# Mutations in a nanobody designed against CheD

The target is the probable chemoreceptor glutamine deamidase CheD from Burkholderiales.

Target sequence: MRSRLTEAAVHHREPVSGFVQPRQGHALNLLAGQLYFGTQAGTVRTLLGSCVALVLWHPQRRIGAMCHYLLPGRQRRDGSPDARFGDEAIGLLLHAIERSSTRPADFQTHLYGGADTMPGRDGPNFNIGERNIAIGCELIDHHGFDLQAVDVGDFVPRTVTLDLQAGRIEVRRGHSSRQAIRRIQQR

Starting nanobody, numbered sequentially rather than by an antibody scheme: EVQLVESGGGLVQPGGSLRLSCAASDYDFDVLVMGWYRQAPGKGREFVAAIFLGGEIEYADSVKGRFTISRDNSKNTVYLQMNSLRAEDTAVYYCAAVYDEARRELYWGQGTQVTVSS

Modelled complex:
């Protein structure tokens, strides 16, 4: 926990909305509001609580994609897309698909996340997970993505890994017991 | 560490108004939802109002039309304008914030007392 108790530690690497590009063959830890679309990454991984990831794999072109959104949408837009919102995140992926001369139907599509991470706690239930699942399902259907796997809801966090070399998407449910989320946000 | 600091409570006559505020001290993480809960003596904590990062707002039926929630993102602060106050609004009001962290999604303030009494 280097200098996190100093002024430098107060300033932390903020999630940056938009597409991220790792070095060729390297692992990418995708933060909330970030997106990946390409062939360059070795793996793309993200940790999900109430947030949702849409994960795409094009088996012929070997293109992988992932977004990680926090909320379904926002009431006011200023013309700059913000991938923290699911409608905008999926819209950004659709533009990338168009620019790559592929179709949503060409991608094996997985939807993950949307947990209620505080069941039975004395606190609010804002249905964040349910809201995020709903917008994801709606847009998958509307745009004709080839939905092949869904693991959403329930009460557990998920770690999702897209392995571009193997052409495989894995989900691991369970117990994020460490500061893995904070380390992911740092890299 | 995240801290939520409420202010603006007090004693007011029925039909009066108060404005509560709550400032979150940590700017490093997105605050997905900020809102207010209240707890009257001998009762459980109940939802009052919430405002989402994207601007969506929710109110409890009992306060709709009388209370207005708003958020100033530049100050990381949520406000609750309470008008047409009634005796049944008497409670400790708690600020709540939901962050995007897998295991620590909800934080509470210390509470501020609102008393509506003639």

All structures and changes in binding described here are computed predictions, not measurements.

## Round 1: D30W

Binder Asp30, in CDR1, rests against target Leu70 and forms a salt bridge with Arg84. Applied to this binder, D30W is predicted to be beneficial for binding.

In a shifted pose, Trp30 gives up the salt bridge but lies against target His12, Leu70 and Arg84. The broad indole probably buries enough surface to outweigh the lost charge pair. This variant becomes the reference, the best design so far, on which subsequent mutations are made and judged.

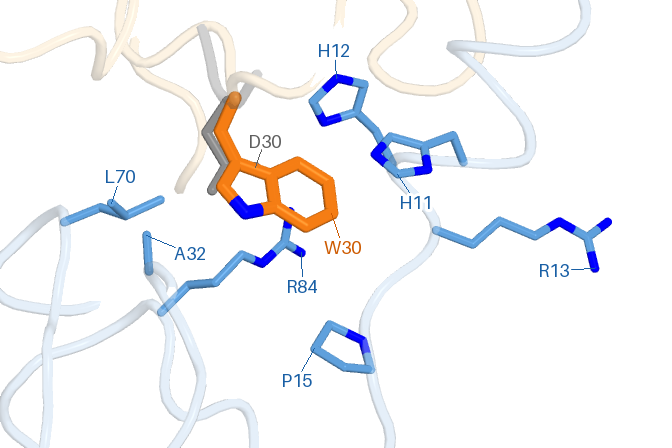
D30W with the old binder laid onto the new pose, showing the old side chain in gray, the new in orange and target residues, including His12, Leu70 and Arg84, in blue. In every panel, a dashed line is a polar contact in that particular model; a bond that most other predictions lack is treated as absent in the text.

## Round 2: W30I and F52Y

Binder Trp30 touches target His12, Leu70 and Arg84, while Phe52 in CDR2 touches target Leu71, Phe126 and Arg131. With W30I and F52Y applied, predicted binding is greatly reduced.

Of those partners, Ile30 keeps only Leu70 and Tyr52 only Phe126. Binder Glu58 also loses its salt bridge to target Arg131. Thinner packing at either site could be responsible, and neither mutation is kept.

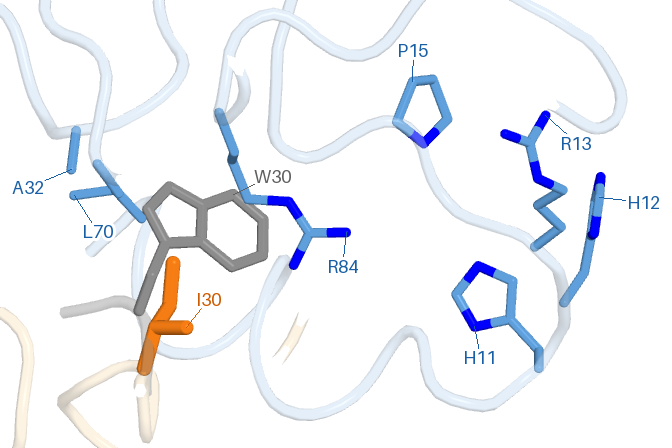
W30I beside target His12, Leu70 and Arg84.

## Round 3: L32F and G54D

Binder Leu32 in CDR1 sits against target Leu70 and Ile128, and Gly54 in CDR2 shares a backbone hydrogen bond with target Gln75. The pairing of L32F and G54D is a heavy loser for predicted binding.

The variant has no reliable modelled pose, so contacts cannot explain the result. Crowding by phenylalanine and loss of glycine's backbone freedom are both plausible. The reference stands.

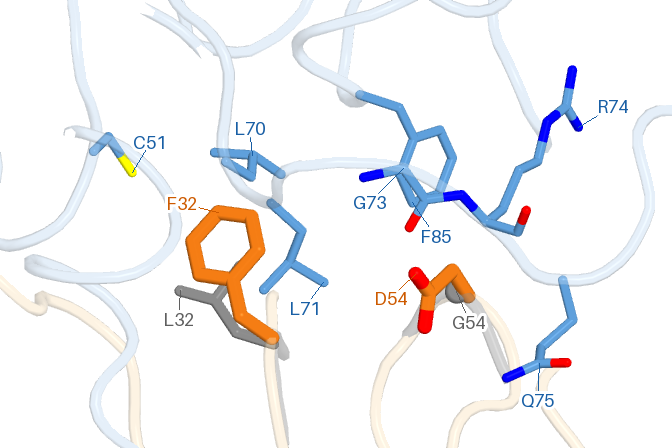
L32F and G54D, laid onto the earlier design's pose, near target Leu70, Leu71 and Gln75.

## Round 4: A102D

Binder Ala102, in CDR3, nestles against Leu47 and Leu48 on a target strand. For modelled binding, A102D is very harmful.

Asp102 finds no stable partner, the pose moves, and binder Leu106 and Trp108 leave target Pro124. A carboxylate is probably too costly to strip of water beside two leucines. Ala102 stays.

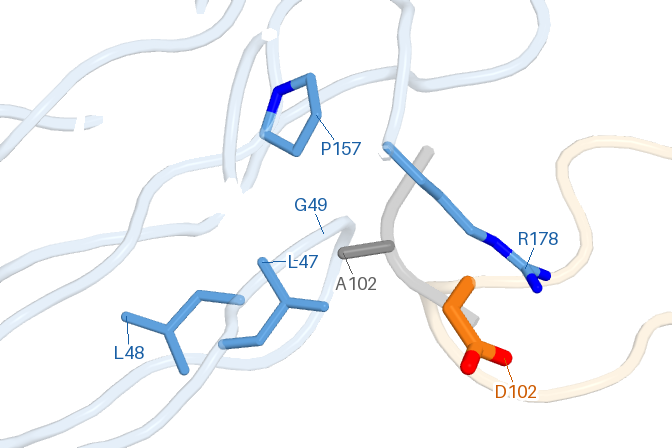
A102D beside target Leu47 and Leu48.

## Round 5: F52I

Binder Phe52 contacts target Leu71, Phe126 and Arg131. Introducing F52I brings a decline in predicted binding.

Ile52 reaches only target Phe126, and the shifted binder loses the hydrogen bond from its Gly54 to target Gln75. The shorter, branched side chain seems unable to span the site as the flat ring does, and it is not retained.

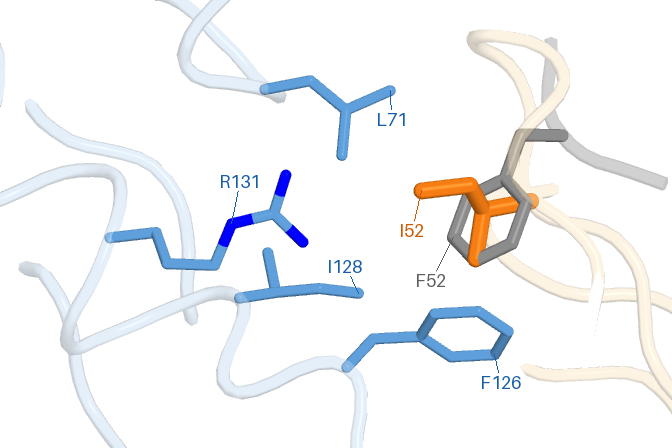
F52I among target Leu71, Phe126, Ile128 and Arg131.

## Round 6: L53W

Binder Leu53, in CDR2, leans on target Phe85. In this binder, L53W is predicted to be strongly detrimental to binding.

No dependable pose emerges to show why, although tryptophan may simply be too bulky for the site. The reference keeps Leu53.

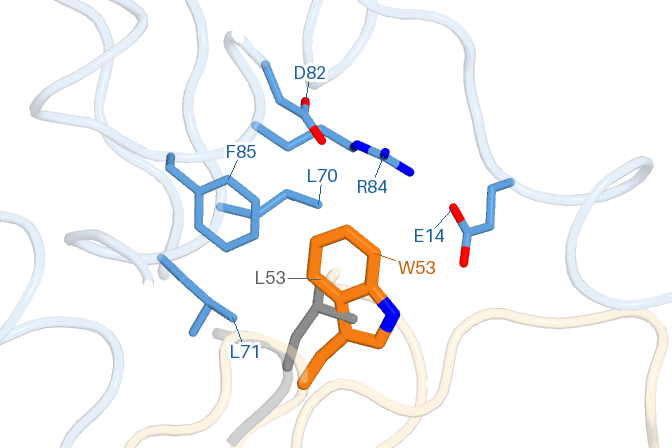
L53W near target Leu71, Arg84 and Phe85.

## Round 7: D100P and L106R

In CDR3, binder Asp100 touches target Leu70, and binder Leu106 touches target Met118 and Pro124. With D100P and L106R applied, binding is expected to be reduced.

Pro100 only grazes Leu70. Arg106 gains a salt bridge to target Asp116, a hydrogen bond to the Pro124 backbone and wider packing along that loop. Proline's rigidity may cancel these gains, but the two effects cannot be separated. Both mutations are dropped.

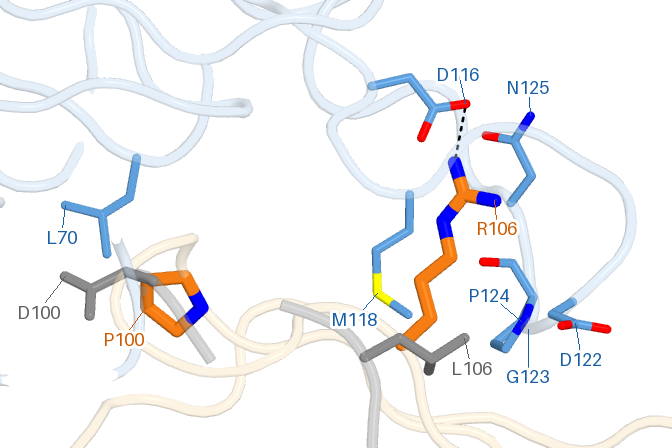
L106R and D100P with target Leu70, Asp116, Met118 and Pro124.

## Round 8: R103L and L106K

Binder Arg103, in CDR3, merely brushes target Leu47 and Pro157, while binder Leu106 lies on target Met118 and Pro124. The combination of R103L and L106K is a winner for predicted binding.

Leu103 settles against target Pro157. Lys106 pairs with target Asp116, runs along Met118, Gly123 and Pro124, and hydrogen-bonds to the Pro124 backbone. As the pose adjusts, binder Tyr37 gains a hydrogen bond to the backbone of target Asn125. Nonpolar packing and charge pairing may both contribute, and both mutations enter the reference.

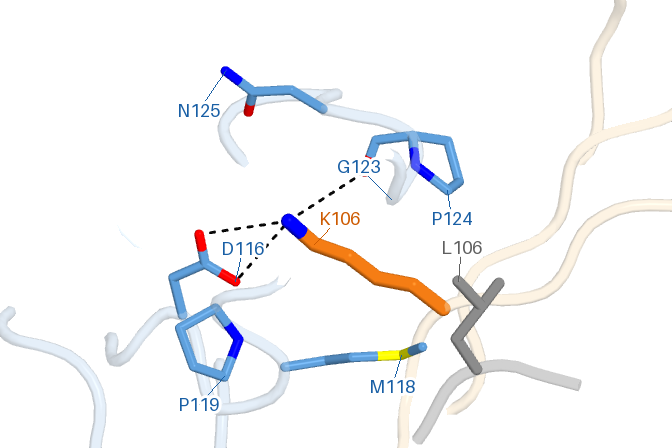
L106K beside target Asp116, Met118, Gly123 and Pro124.

## Round 9: W30I and K106L

Binder Trp30 now touches target Glu14, Leu70 and Arg84, and binder Lys106 engages target Asp116, Met118, Gly123 and Pro124. For computed binding, W30I with K106L is severely harmful.

Ile30 retains only Leu70, and Leu106 only Pro124. Neither the salt bridge nor the hydrogen bond made by lysine survives. The decline probably reflects these losses, the smaller surface at position 30, or both. The reference is unchanged.

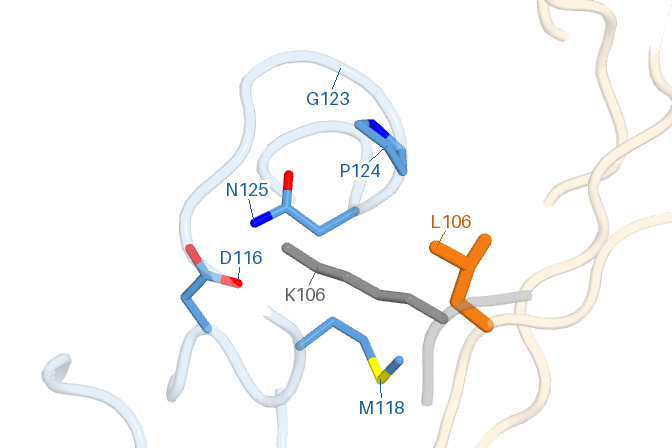
K106L near target Asp116, Met118 and Pro124.

## Round 10: L53G and R104V

Binder Leu53 contacts target Leu71 and Phe85, and Arg104 in CDR3 rests on target Met118. Introducing L53G and R104V gives a steep decline in predicted binding.

Gly53 hardly reaches Leu71. Val104 instead meets target Ser50 and Thr117, while binder Glu105 loses its hydrogen bonds to Ser50. An emptied hydrophobic site and a disturbed CDR3 are both possible causes, and neither mutation is carried forward.

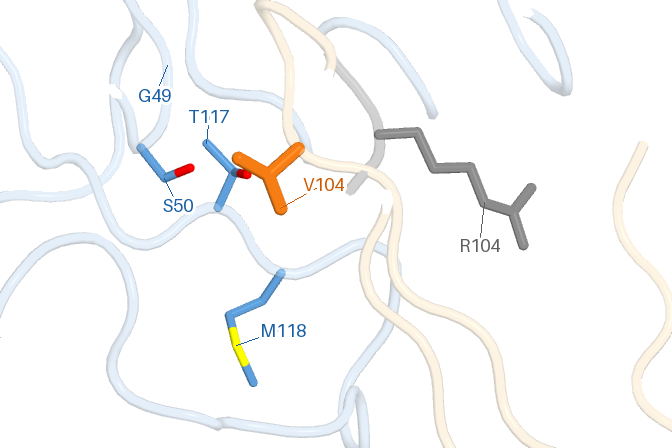
R104V beside target Ser50, Thr117 and Met118.

## Round 11: F52Y

Binder Phe52 still sits among target Leu71, Phe126 and Arg131. Applied alone, F52Y is predicted to be highly detrimental to binding.

Tyr52 keeps Leu71 but trades its other packing for hydrogen bonds to Arg131 and the Phe126 backbone. As in round 2, binder Glu58 loses its salt bridge to target Arg131. Accommodating the hydroxyl apparently disrupts more than it adds, so Phe52 remains.

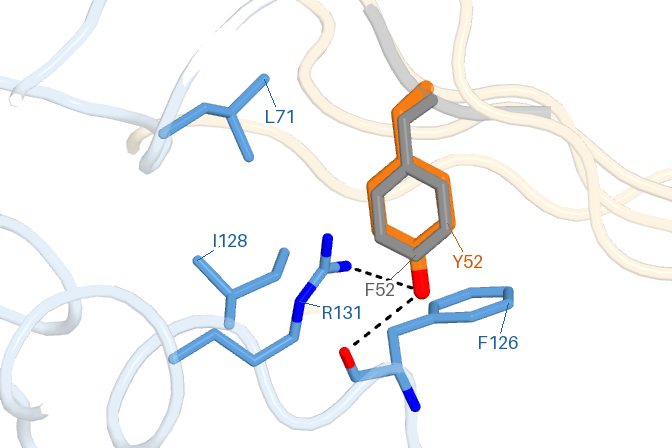
F52Y among target Leu71, Phe126, Ile128 and Arg131.

## Round 12: L32P

Binder Leu32 touches target Leu70 and Ile128. With L32P applied, modelled binding is sharply reduced.

Pro32 contacts target Leu71 instead, and in the altered pose binder Tyr37 leaves target Asn125 and Phe126. Proline probably lacks leucine's reach and may also distort CDR1. The mutation is discarded.

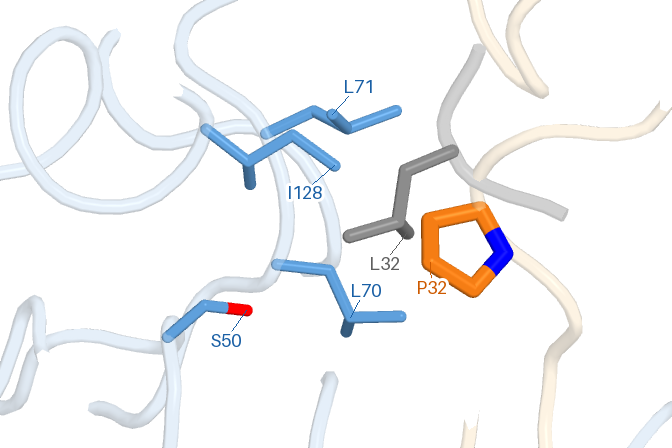
L32P near target Leu70, Leu71 and Ile128.

## Round 13: A96F

Binder Ala96, at the base of CDR3, meets target Pro124 and Phe126. A96F comes out a loser for predicted binding.

Phe96 touches only Phe126, and binder Tyr37 loses its hold on target Asn125 and Phe126. New salt bridges from binder Asp26 and Asp28 to target Arg178 and Arg182 do not compensate. The ring likely crowds a spot where the target loop approaches closely, and Ala96 is kept.

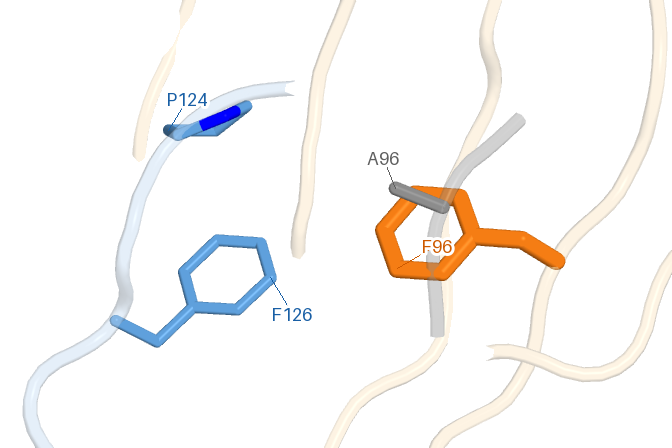
A96F beside target Pro124 and Phe126.

## Round 14: D100N

Binder Asp100 lies against target Leu70 and has no salt bridge to the target. For predicted binding, D100N is beneficial.

Asn100 keeps the same contact. Elsewhere, binder Trp30 reaches target Met1, and binder Arg104 meets target Arg178 despite their like charges. The contacts do not clearly explain the gain, but a neutral amide is plausibly easier to bury beside leucine than a carboxylate. D100N joins the reference.

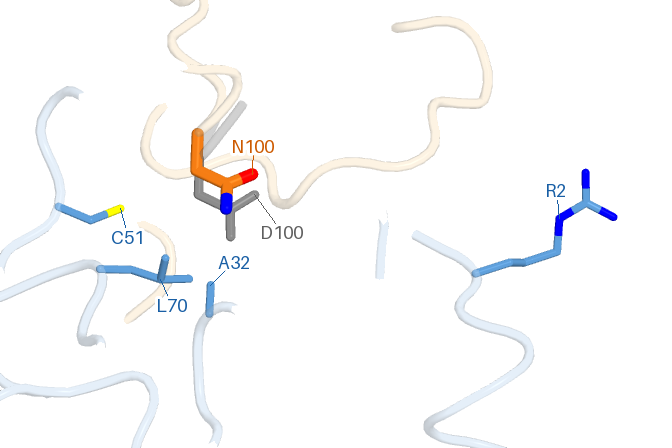
D100N near target Arg2, Ala32, Cys51 and Leu70.

## Round 15: L32G

Binder Leu32 continues to bridge target Leu70 and Ile128. Introducing L32G produces a large decline in expected binding.

The pose is too uncertain for contacts to be assigned. Removing the side chain presumably leaves a hydrophobic gap and loosens CDR1. Leu32 is retained.

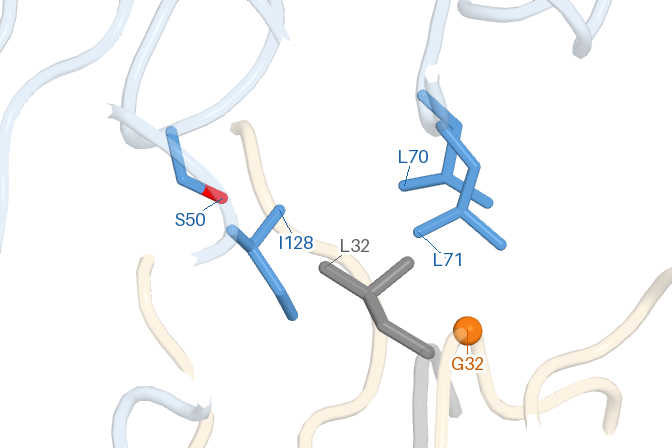
L32G near target Leu70, Leu71 and Ile128.

## The final design

The best design is the round 14 reference, carrying D30W, D100N, R103L and L106K. It is predicted to bind far better than the starting nanobody, and its interface is modelled with confidence.

Final sequence: EVQLVESGGGLVQPGGSLRLSCAASDYDFWVLVMGWYRQAPGKGREFVAAIFLGGEIEYADSVKGRFTISRDNSKNTVYLQMNSLRAEDTAVYYCAAVYNEALREKYWGQGTQVTVSS

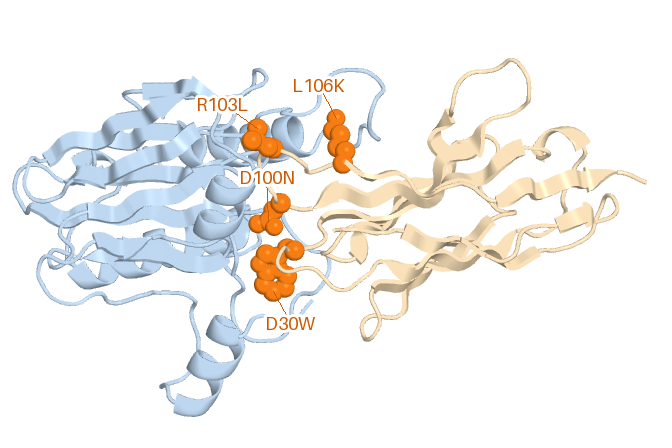
The final complex, with the target in pale blue, the binder in pale orange and the side chains changed by D30W, D100N, R103L and L106K as orange spheres.

## What this target wants from a binder

The predictions favor closely fitted hydrophobic packing around target Leu70, Leu71, Phe85, Phe126 and Ile128. On the binder, this means a broad aromatic at position 30, leucines at 32 and 53, and phenylalanine at 52. Framework Tyr37 and Phe47 help surround target Phe126, while binder Glu56 and Glu58 pair with target Arg131.

In CDR3, they favor small side chains at 96 and 102 and a neutral amide at 100. Leu103 against target Pro157 and Lys106 against target Asp116 are supported as a pair.

The predictions argue against tyrosine or isoleucine at binder position 52, glycine or proline at 32, large rings at 53 or 96, and a negative charge at 102. New polar contacts appear to be a poor trade when they displace the packing around target Phe126.